# Nanobody substitutions against an Asgard group flavodoxin

The target, a flavodoxin from the Asgard group (possibly one domain of the protein): MRKKEVKSLVIYYSKTGNTKLMAESIASEVNADLFEIQRQKDIKSSGFMLYFRGGFESMTRKNIRLEKTEIDLEKYDLIFLGTPVWAWRLNPVVRSFLKKVKIENKKIGLFASCAGSAEGVLADLKDILKKNTILGESEYVEPLKKNTEALVKKAKTWAKEIQHKAGK

The starting nanobody: QVQLVETGGGLVQAGGSLRLSCATSGFSVRTSASGWYRQAPGKERELVASIYIVGYIEYADSVKGRFTISRDNAKNTISLEMNSLKPDDTAVYYCNIRPRRSLNGENWGQGTQVTVSS

Predicted structure:
Amino acid sequence: MRKKEVKSLVIYYSKTGNTKLMAESIASEVNADLFEIQRQKDIKSSGFMLYFRGGFESMTRKNIRLEKTEIDLEKYDLIFLGTPVWAWRLNPVVRSFLKKVKIENKKIGLFASCAGSAEGVLADLKDILKKNTILGESEYVEPLKKNTEALVKKAKTWAKEIQHKAGK
Amino acid sequence: QVQLVETGGGLVQAGGSLRLSCATSGFSVRTSASGWYRQAPGKERELVASIYIVGYIEYADSVKGRFTISRDNAKNTISLEMNSLKPDDTAVYYCNIRPRRSLNGENWGQGTQVTVSS
């Protein structure tokens, strides 16, 4: 029986590297392309002000300027979408990306890095992405700080499960 | 265009050592994930070792303690030091680079043969 090849893309935003570690683990396991969402930096924002800006922007849902976001989505059958969780709502960087890059009629795996629960952020993502098929979700608690090897293995196992579901 | 050239393979007796090197162009190893994979005849390509962009280093269980991956930012190279080689390590070894924005698919060289005789 012929095995269906699934072309995969990992799209993610990461501020502290936690989500990036999971994205790299997933992409390595399923041989996926990578796309890091990057916000444009303010010339004068640094240090303490950058910290408060992140919290404020999450609460107000303000649109965020992003570095180049052009992606040929038709190349991919499966998308892994990853985000850090700072609050109970989806952060404005990922929200701005999804307003600009319309993702529809795709198979999607969702992943999040968090200090606690990602439930509210994952619910926001499912709503925004409702014209797609959500194959599964996975959460990772502080993977750069704790249980790093185990969480990398968890992400890889999950990625293969999602890839298998996408190929059916 | 990314180009990857693997060198350092060869024939070695069990228990011996080899050092593989991967020269890269088109991307910086400093800002990319780097890895070594291998493929034996009739088997799927498998991860041997990798260095993530975030600095996490990973080894396949079968090579832990025997192999060491490293990168040299000044030379833009990735290396794999292989010690205590076993016949089961016989394979074609490939290096791979994955930049944080990698939208053009596969970045593999032609590979270098490692043959470990008993």
């Amino acid at each position: 029986m012929r095995k269906k090849e699934v072309k995969s893309l990992v799209i993610y935003y990461s501020k502290t590297g936690n989500t990036k570690l999971m994205a790299e683990s997933i992409a390595s396991e399923v041989n996926a392309d990578l796309f890091e969402i990057q916000r444009q930096k303010d010339i004068k924002s640094s240090g303490f002000m950058l910290y408060f800006r992140g919290g404020f922007e999450s609460m107000t849902r303000k649109n965020i300027r992003l570095e180049k976001t052009e992606i040929d989505l038709e190349k991919y059958d499966l998308i892994f979408l990853g985000t850090p969780v700072w609050a109970w709502r989806l952060n404005p960087v990922v929200r701005s990306f999804l307003k600009k890059v319309k993702i529809e009629n795709k198979k999607i795996g969702l992943f999040a890095s968090c200090a606690g629960s990602a439930e509210g952020v994952l619910a926001d993502l499912k709503d925004i992405l409702k014209k797609n098929t959500i194959l599964g979700e996975s959460e990772y608690v502080e993977p750069l700080k704790k249980n790093t090897e185990a969480l990398v293995k968890k992400a890889k196992t999950w990625a293969k499960e999602i890839q298998h579901k996408a190929g059916k | 265009q990314v180009q990857l050239v693997e060198t350092g393979g060869g024939l070695v007796q069990a228990g011996g050592s080899l050092r593989l090197s991967c020269a890269t162009s088109g991307f910086s190893v400093r800002t990319s994930a780097s890895g070594w994979y291998r493929q034996a005849p009739g088997k799927e390509r498998e991860l041997v070792a990798s260095i993530y962009i975030v600095g996490y280093i990973e080894y396949a269980d079968s090579v832990k303690g025997r192999f060491t991956i490293s990168r040299d930012n000044a030379k833009n190279t990735i290396s794999l030091e292989m010690n205590s080689l076993k016949p089961d390590d016989t394979a074609v070894y490939y290096c791979n680079i994955r930049p944080r924005r990698s939208l053009n698919g596969e970045n593999w060289g032609q590979g270098t043969q490692v043959t470990v005789s008993s």

The site had two parts. The binder's CDR2 lay on a helical face that included target Leu21, Glu24 and Val152, while CDR3 ran along the target strand from Asp33 to Glu36. Numbering is sequential along each chain and follows no antibody scheme. All structures and effects on binding described here came from a structure prediction model, not from experiments.

## CDR3 and the flank of CDR2

The first variant, Gly105Lys, replaced a CDR3 glycine whose backbone hydrogen-bonded to target Asp33. It was a far poorer predicted binder than the starting sequence and could not be placed reliably on the target. Lysine might seem a natural partner for aspartate, but the loop may need glycine's small size or backbone freedom here.

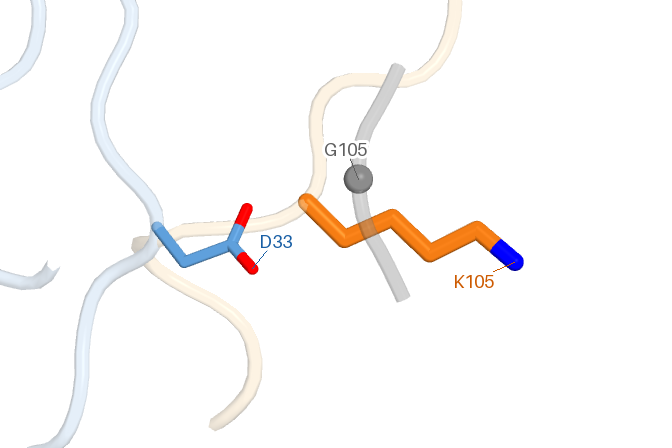
Gly105Lys overlaid on the starting pose near target Asp33, with the old residue in gray, the new one in orange and the target's in blue. These views use one predicted model apiece and draw its polar contacts as dashes; the text goes by what most predictions agree on, which may be fewer bonds.

Arg100Gly removed a CDR3 side chain that rested against target Glu36, where the two backbones also shared a hydrogen bond. The substitution was predicted to be neutral and was not kept. Glycine only grazed the strand, and hydrogen bonds from binder Tyr37, Tyr52 and Ser102 disappeared too. The contacts did not explain why these losses cost so little.

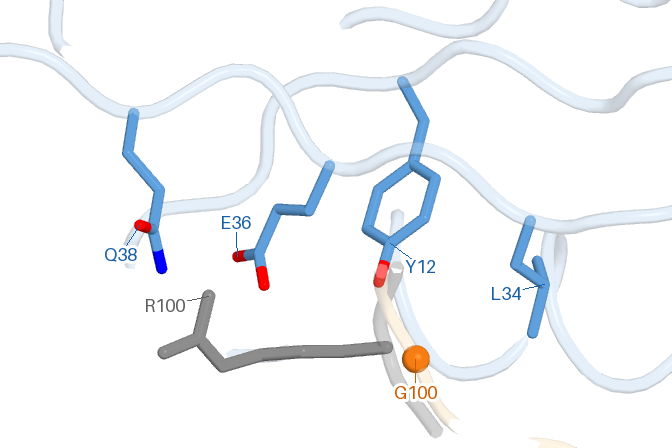
Arg100Gly beside target Tyr12, Leu34, Glu36 and Gln38.

In CDR2, Glu58Leu replaced a glutamate that formed a salt bridge with target Lys156. This variant scored far below the starting sequence, and no dependable complex emerged. Losing the charge pair may have mattered in this particular sequence, but the cause remained uncertain.

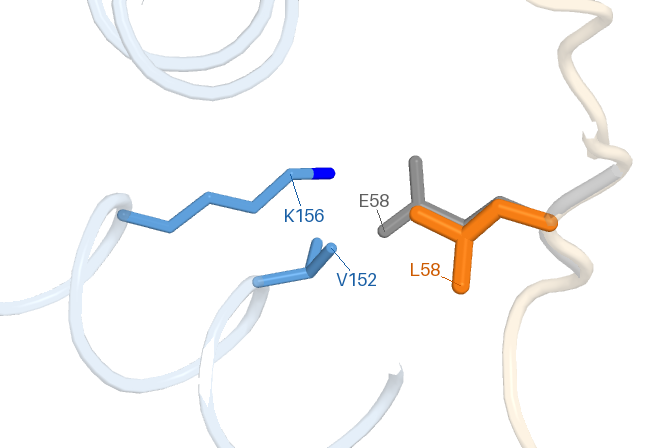
Glu58Leu overlaid on the starting pose, with target Val152 and Lys156.

Ser102Trp enlarged a CDR3 residue that paired backbone to backbone with target Leu34. It was predicted to boost binding, and this variant became the parent sequence. The backbone bond survived, binder Val54 gained contact with target Leu144, and binder Arg98 lost its hydrogen bond to target Asn31. Tryptophan made no new contact of its own, so any benefit was probably indirect, perhaps through favoring an extended loop shape.

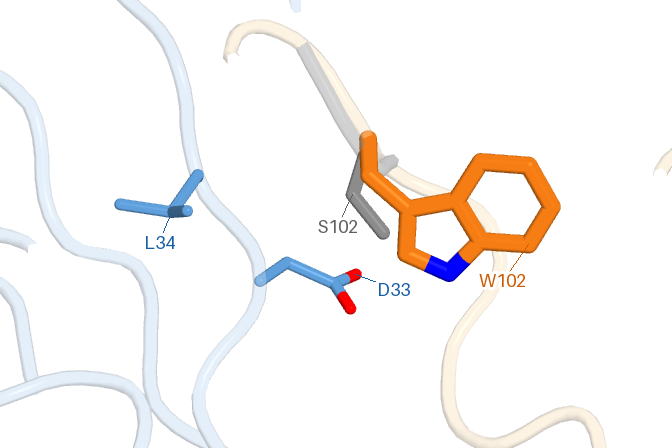
Ser102Trp alongside target Asp33 and Leu34.

On that parent, Gly105Arg changed the glycine bonded through its backbone to target Asp33. The substitution was predicted to be strongly deleterious. Arginine hardly reached the aspartate, and the backbone of binder Leu103 lost its hydrogen bonds to target Lys75 and Tyr76. Together with the lysine result, this suggested that a long, positive side chain here distorts the neighboring loop.

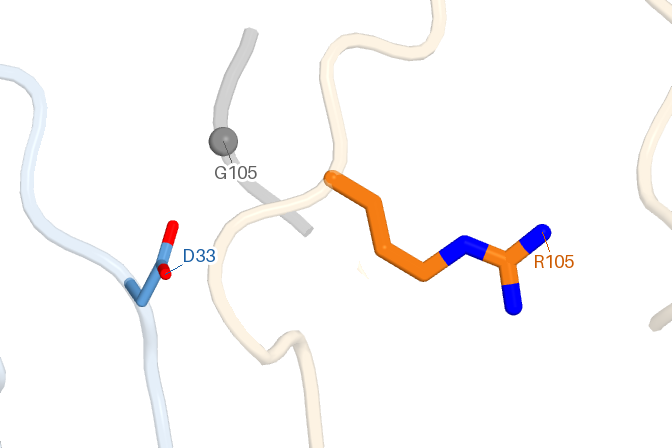
Gly105Arg next to target Asp33.

## The helical face and the strand edge

Tyr52Arg replaced a CDR2 ring that lay across target Leu21, Glu24 and Ser25. The variant scored far below the parent sequence, with no trustworthy binding pose. A flexible, charged chain was probably a poor stand-in for a broad aromatic surface, even with a target glutamate nearby.

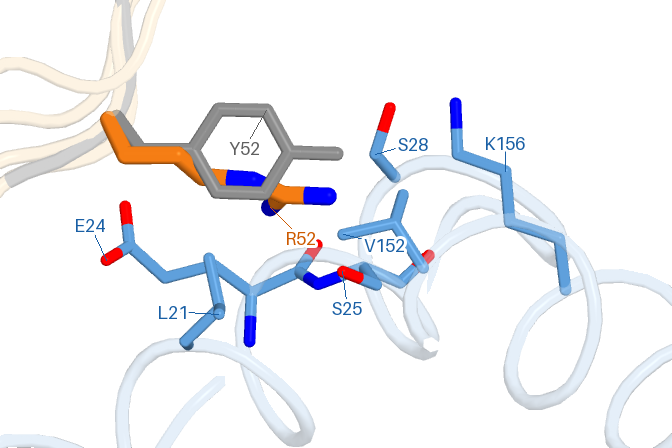
Tyr52Arg superimposed on the parent's pose, near target Leu21, Glu24, Ser25 and Lys156.

Arg100Tyr altered an arginine that, in this parent, held target Glu36 through a salt bridge as well as packing and backbone pairing. It was predicted to diminish binding sharply. Tyrosine still leaned on the glutamate but made neither polar interaction, and binder Val54 left target Leu144. Since glycine had been tolerated in the starting sequence, the difficulty may have been fitting a bulky ring as much as losing the arginine.

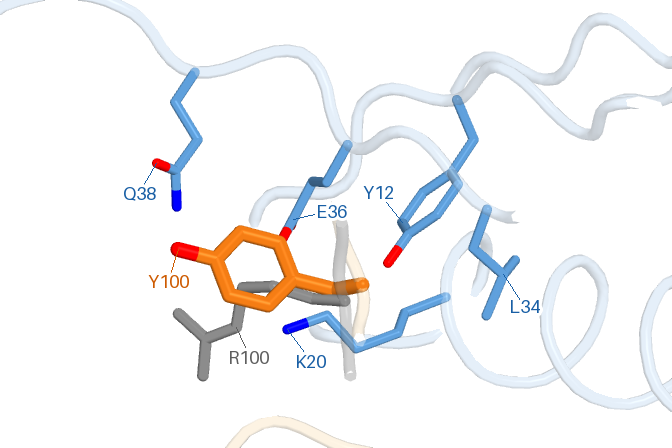
Arg100Tyr among target Tyr12, Lys20, Leu34, Glu36 and Gln38.

Arg100Met exchanged the same partner of target Glu36 for a flexible, uncharged residue. This was a poorer predicted binder than the parent, though by less than the tyrosine variant. Again only the packing remained at this position. A sizeable side chain here may need polar interactions to offset the room it takes, with methionine easier to accommodate than a ring.

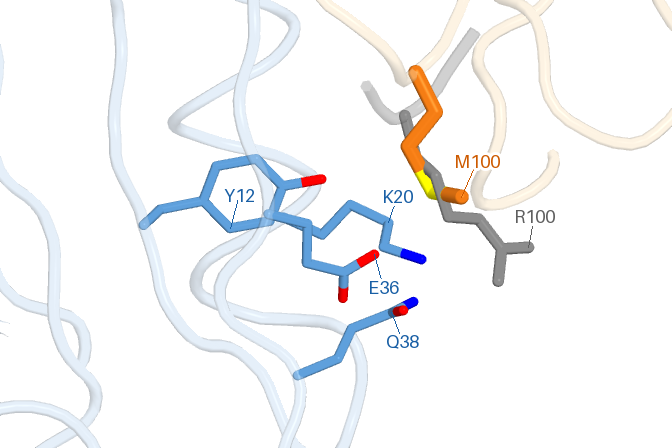
Arg100Met with target Tyr12, Lys20, Glu36 and Gln38.

Back in CDR2, Ile53Thr changed a residue that touched target Lys20 and Glu24 and bonded to the latter through its backbone. It was predicted to be beneficial and joined Ser102Trp in the parent sequence. Threonine kept the lysine contact and backbone bond while adding a side-chain hydrogen bond to target Glu24. Its neighbors adjusted, with binder Ala33 meeting that glutamate and binder Val54 losing its backbone bond to it. Threonine is branched like isoleucine, and its hydroxyl probably suited this charged spot better.

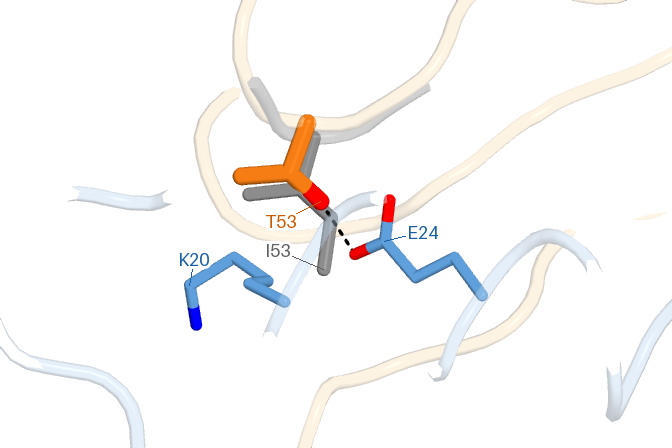
Ile53Thr facing target Lys20 and Glu24.

Leu103Gly stripped the side chain from a CDR3 residue that sat against target Phe35, with its backbone bonded to target Lys75. The variant scored below the new parent. Glycine kept neither interaction, and binder Arg100 and Arg101 lost the salt bridges they had been making to target Glu67. The leucine may have been a hydrophobic anchor for the loop.

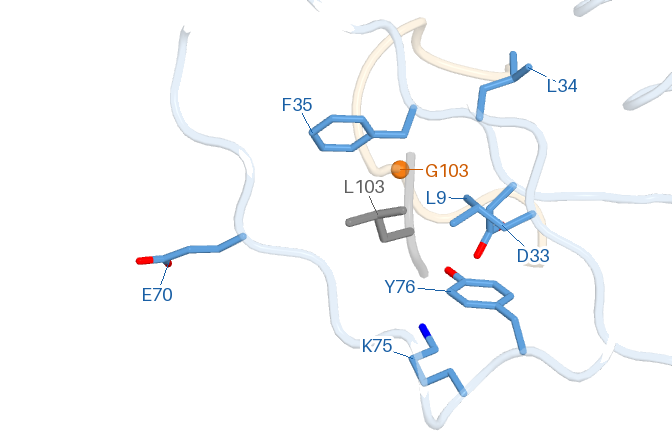
Leu103Gly near target Asp33, Leu34, Phe35, Lys75 and Tyr76.

## Around target Leu21 and Phe35

Val54Asp put a charge on the CDR2 residue nestled among target Gly17, Leu21 and Leu144. It was predicted to be very harmful, and the model found no convincing placement for the binder. The likely reason was the cost of pulling a carboxylate out of water into a largely nonpolar patch.

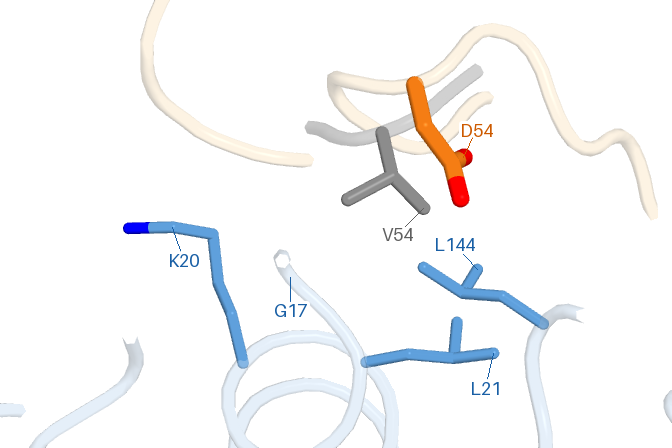
Val54Asp overlaid on the parent's pose, with target Gly17, Lys20, Leu21 and Leu144.

Tyr52Asp swapped the ring covering target Leu21, Glu24 and Ser25 for a short acid. The result was a much poorer predicted binder whose orientation on the target was uncertain. Aspartate would cover little of the helix and might also be repelled by target Glu24.

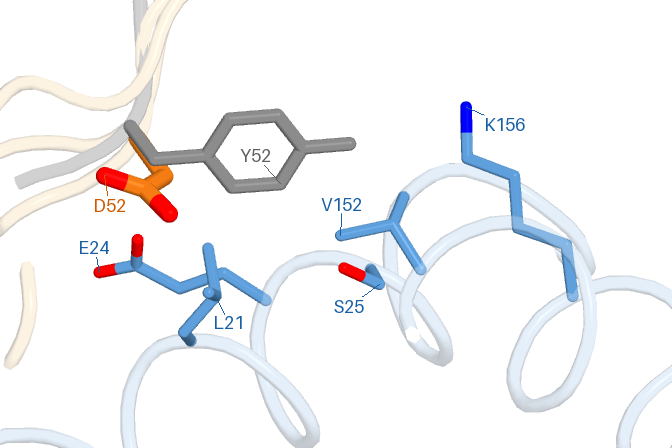
Tyr52Asp superimposed on the parent's pose, beside target Leu21, Glu24 and Ser25.

Leu103Ile moved the branch point of the side chain resting on target Phe35. The substitution was predicted to diminish binding. Isoleucine made only glancing contacts, the backbone bond to target Lys75 was gone, and binder Glu106 lost a hydrogen bond to target Asn31. Hydrophobicity alone was apparently insufficient, and branching next to the backbone may have spoiled the fit.

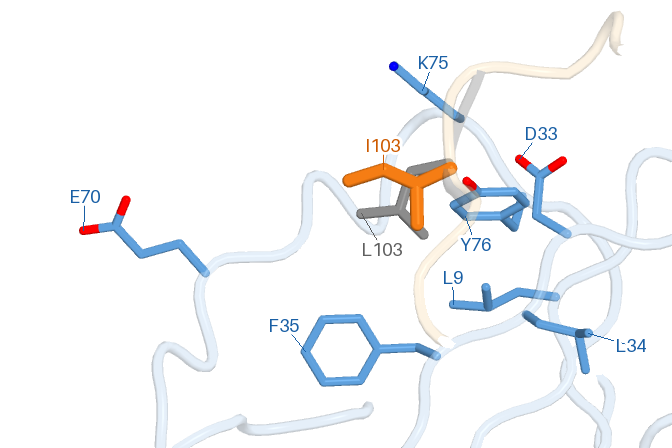
Leu103Ile among target Leu9, Asp33, Phe35, Lys75 and Tyr76.

Arg101Ile replaced a CDR3 arginine that contacted target Phe35, hydrogen-bonded to the backbone of target Glu36 and Lys68, and formed a salt bridge with target Glu67. It was predicted to be harmless, but was not carried forward. Isoleucine retained only the phenylalanine contact. The polar bonds may have added little net benefit, as often happens where water competes for the same partners.

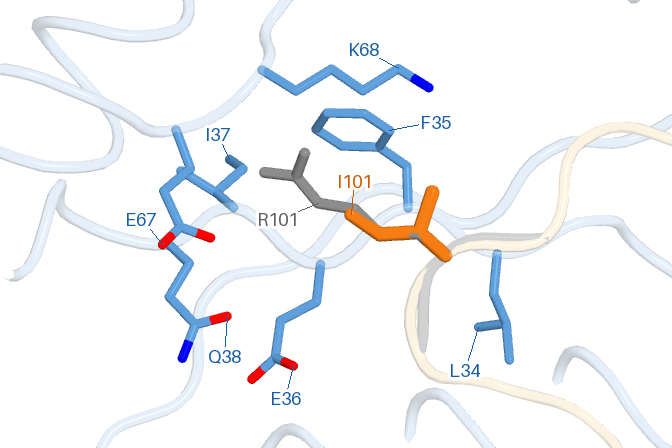
Arg101Ile with target Phe35, Glu36, Glu67 and Lys68.

## The target's C-terminal helix and neighboring surfaces

Tyr56Arg changed the CDR2 tyrosine that bridged target Leu21 on one helix and target Thr148 and Val152 on another. It scored far below the parent sequence. Arginine kept the threonine and valine contacts but no longer reached the leucine, and binder Val54 drew away from target Gly17. The ring probably covered the nonpolar surface between the helices in a way that arginine could not.

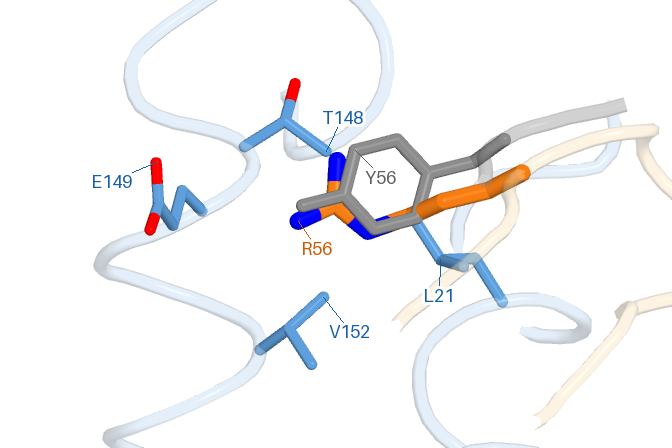
Tyr56Arg against target Leu21, Thr148, Glu149 and Val152.

Glu58Leu came up again, now removing the salt bridge to target Lys156 from a parent carrying Trp102 and Thr53. This time it was predicted to be neutral, and the parent kept its glutamate. Leucine settled against target Glu149, as did binder Tyr56, while binder Lys64 came close to the like charge of target Lys153. The salt bridge was evidently dispensable here, perhaps because the rest of the interface had become more secure. A substitution's outcome can depend heavily on the sequence around it.

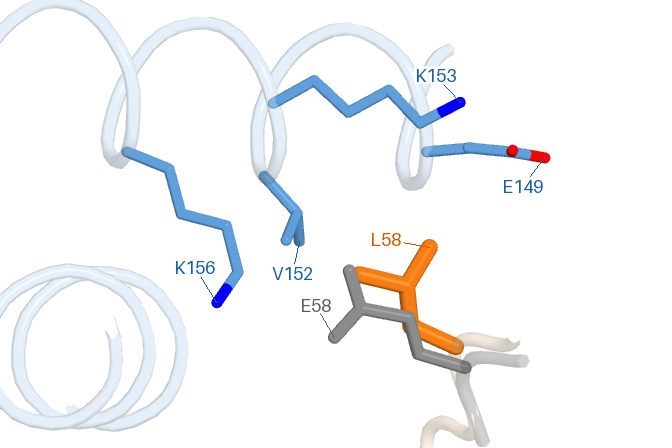
Glu58Leu near target Glu149, Val152, Lys153 and Lys156.

Leu103Tyr put an aromatic ring in place of the leucine that met target Phe35 and Lys75. It was predicted to be deleterious. Tyrosine did not stack on the phenylalanine and merely brushed target Asp33, which lost its bond to the backbone of binder Gly105. With glycine and isoleucine also disfavored, the position seemed to depend on leucine's particular size and shape.

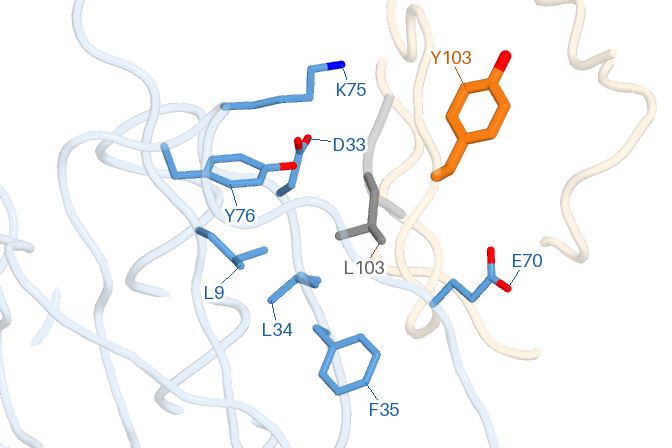
Leu103Tyr beside target Asp33, Phe35, Lys75 and Tyr76.

Tyr52Thr placed a small polar residue where the ring had spanned target Leu21, Glu24 and Ser25. The variant was a far poorer predicted binder. Threonine still touched the leucine and glutamate but missed the serine, and binder Tyr37 lost its hydrogen bond to target Ser28. Because an uncharged replacement also fared badly, loss of the ring was the simplest explanation for all three results at this position.

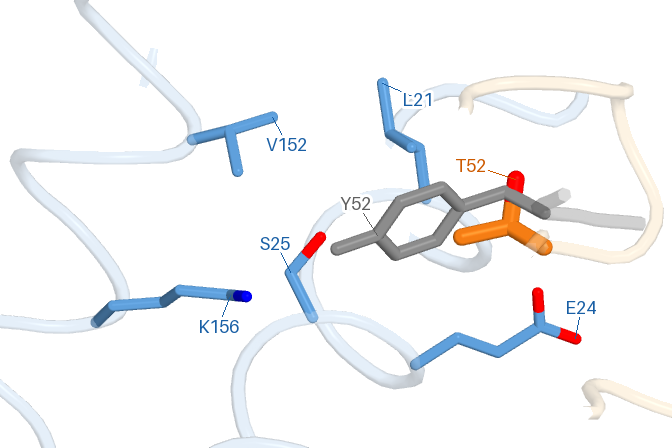
Tyr52Thr with target Leu21, Glu24, Ser25, Val152 and Lys156.

## The interface as a whole

The best design carried Ile53Thr and Ser102Trp. It was a far better predicted binder than the starting nanobody, and its interface was modelled with confidence.

Its sequence: QVQLVETGGGLVQAGGSLRLSCATSGFSVRTSASGWYRQAPGKERELVASIYTVGYIEYADSVKGRFTISRDNAKNTISLEMNSLKPDDTAVYYCNIRPRRWLNGENWGQGTQVTVSS

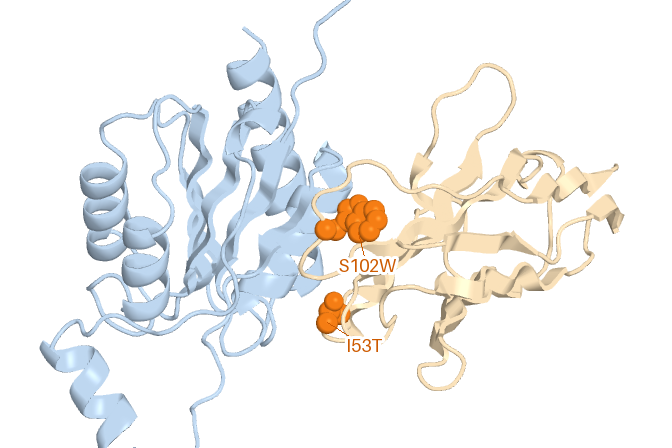
The final complex, with the target in pale blue, the binder in pale orange, and the Ile53Thr and Ser102Trp side chains as orange spheres.

On the helical face, the predictions favored aromatic and nonpolar cover around target Leu21, supplied by binder Tyr52, Val54 and Tyr56. Beside that patch, they preferred threonine to isoleucine at binder position 53, where a hydroxyl could bond to target Glu24.

Along the strand, they favored a CDR3 that paired its backbone with target Leu34 and Glu36. The preferred binder residues were tryptophan over serine at 102, leucine at 103 against target Phe35, and glycine at 105 beside target Asp33. Arginine suited binder position 100, although glycine was tolerated in the starting sequence. The salt bridges of binder Arg101 and Glu58 could each be given up in the best design, though replacing Glu58 had been very costly at the start.

By these predictions, the things to avoid in the binder were charged replacements at 52, 54 and 56, a small residue at 52, bulky uncharged side chains at 100, a change of size or branching at 103, and long positive side chains at 105.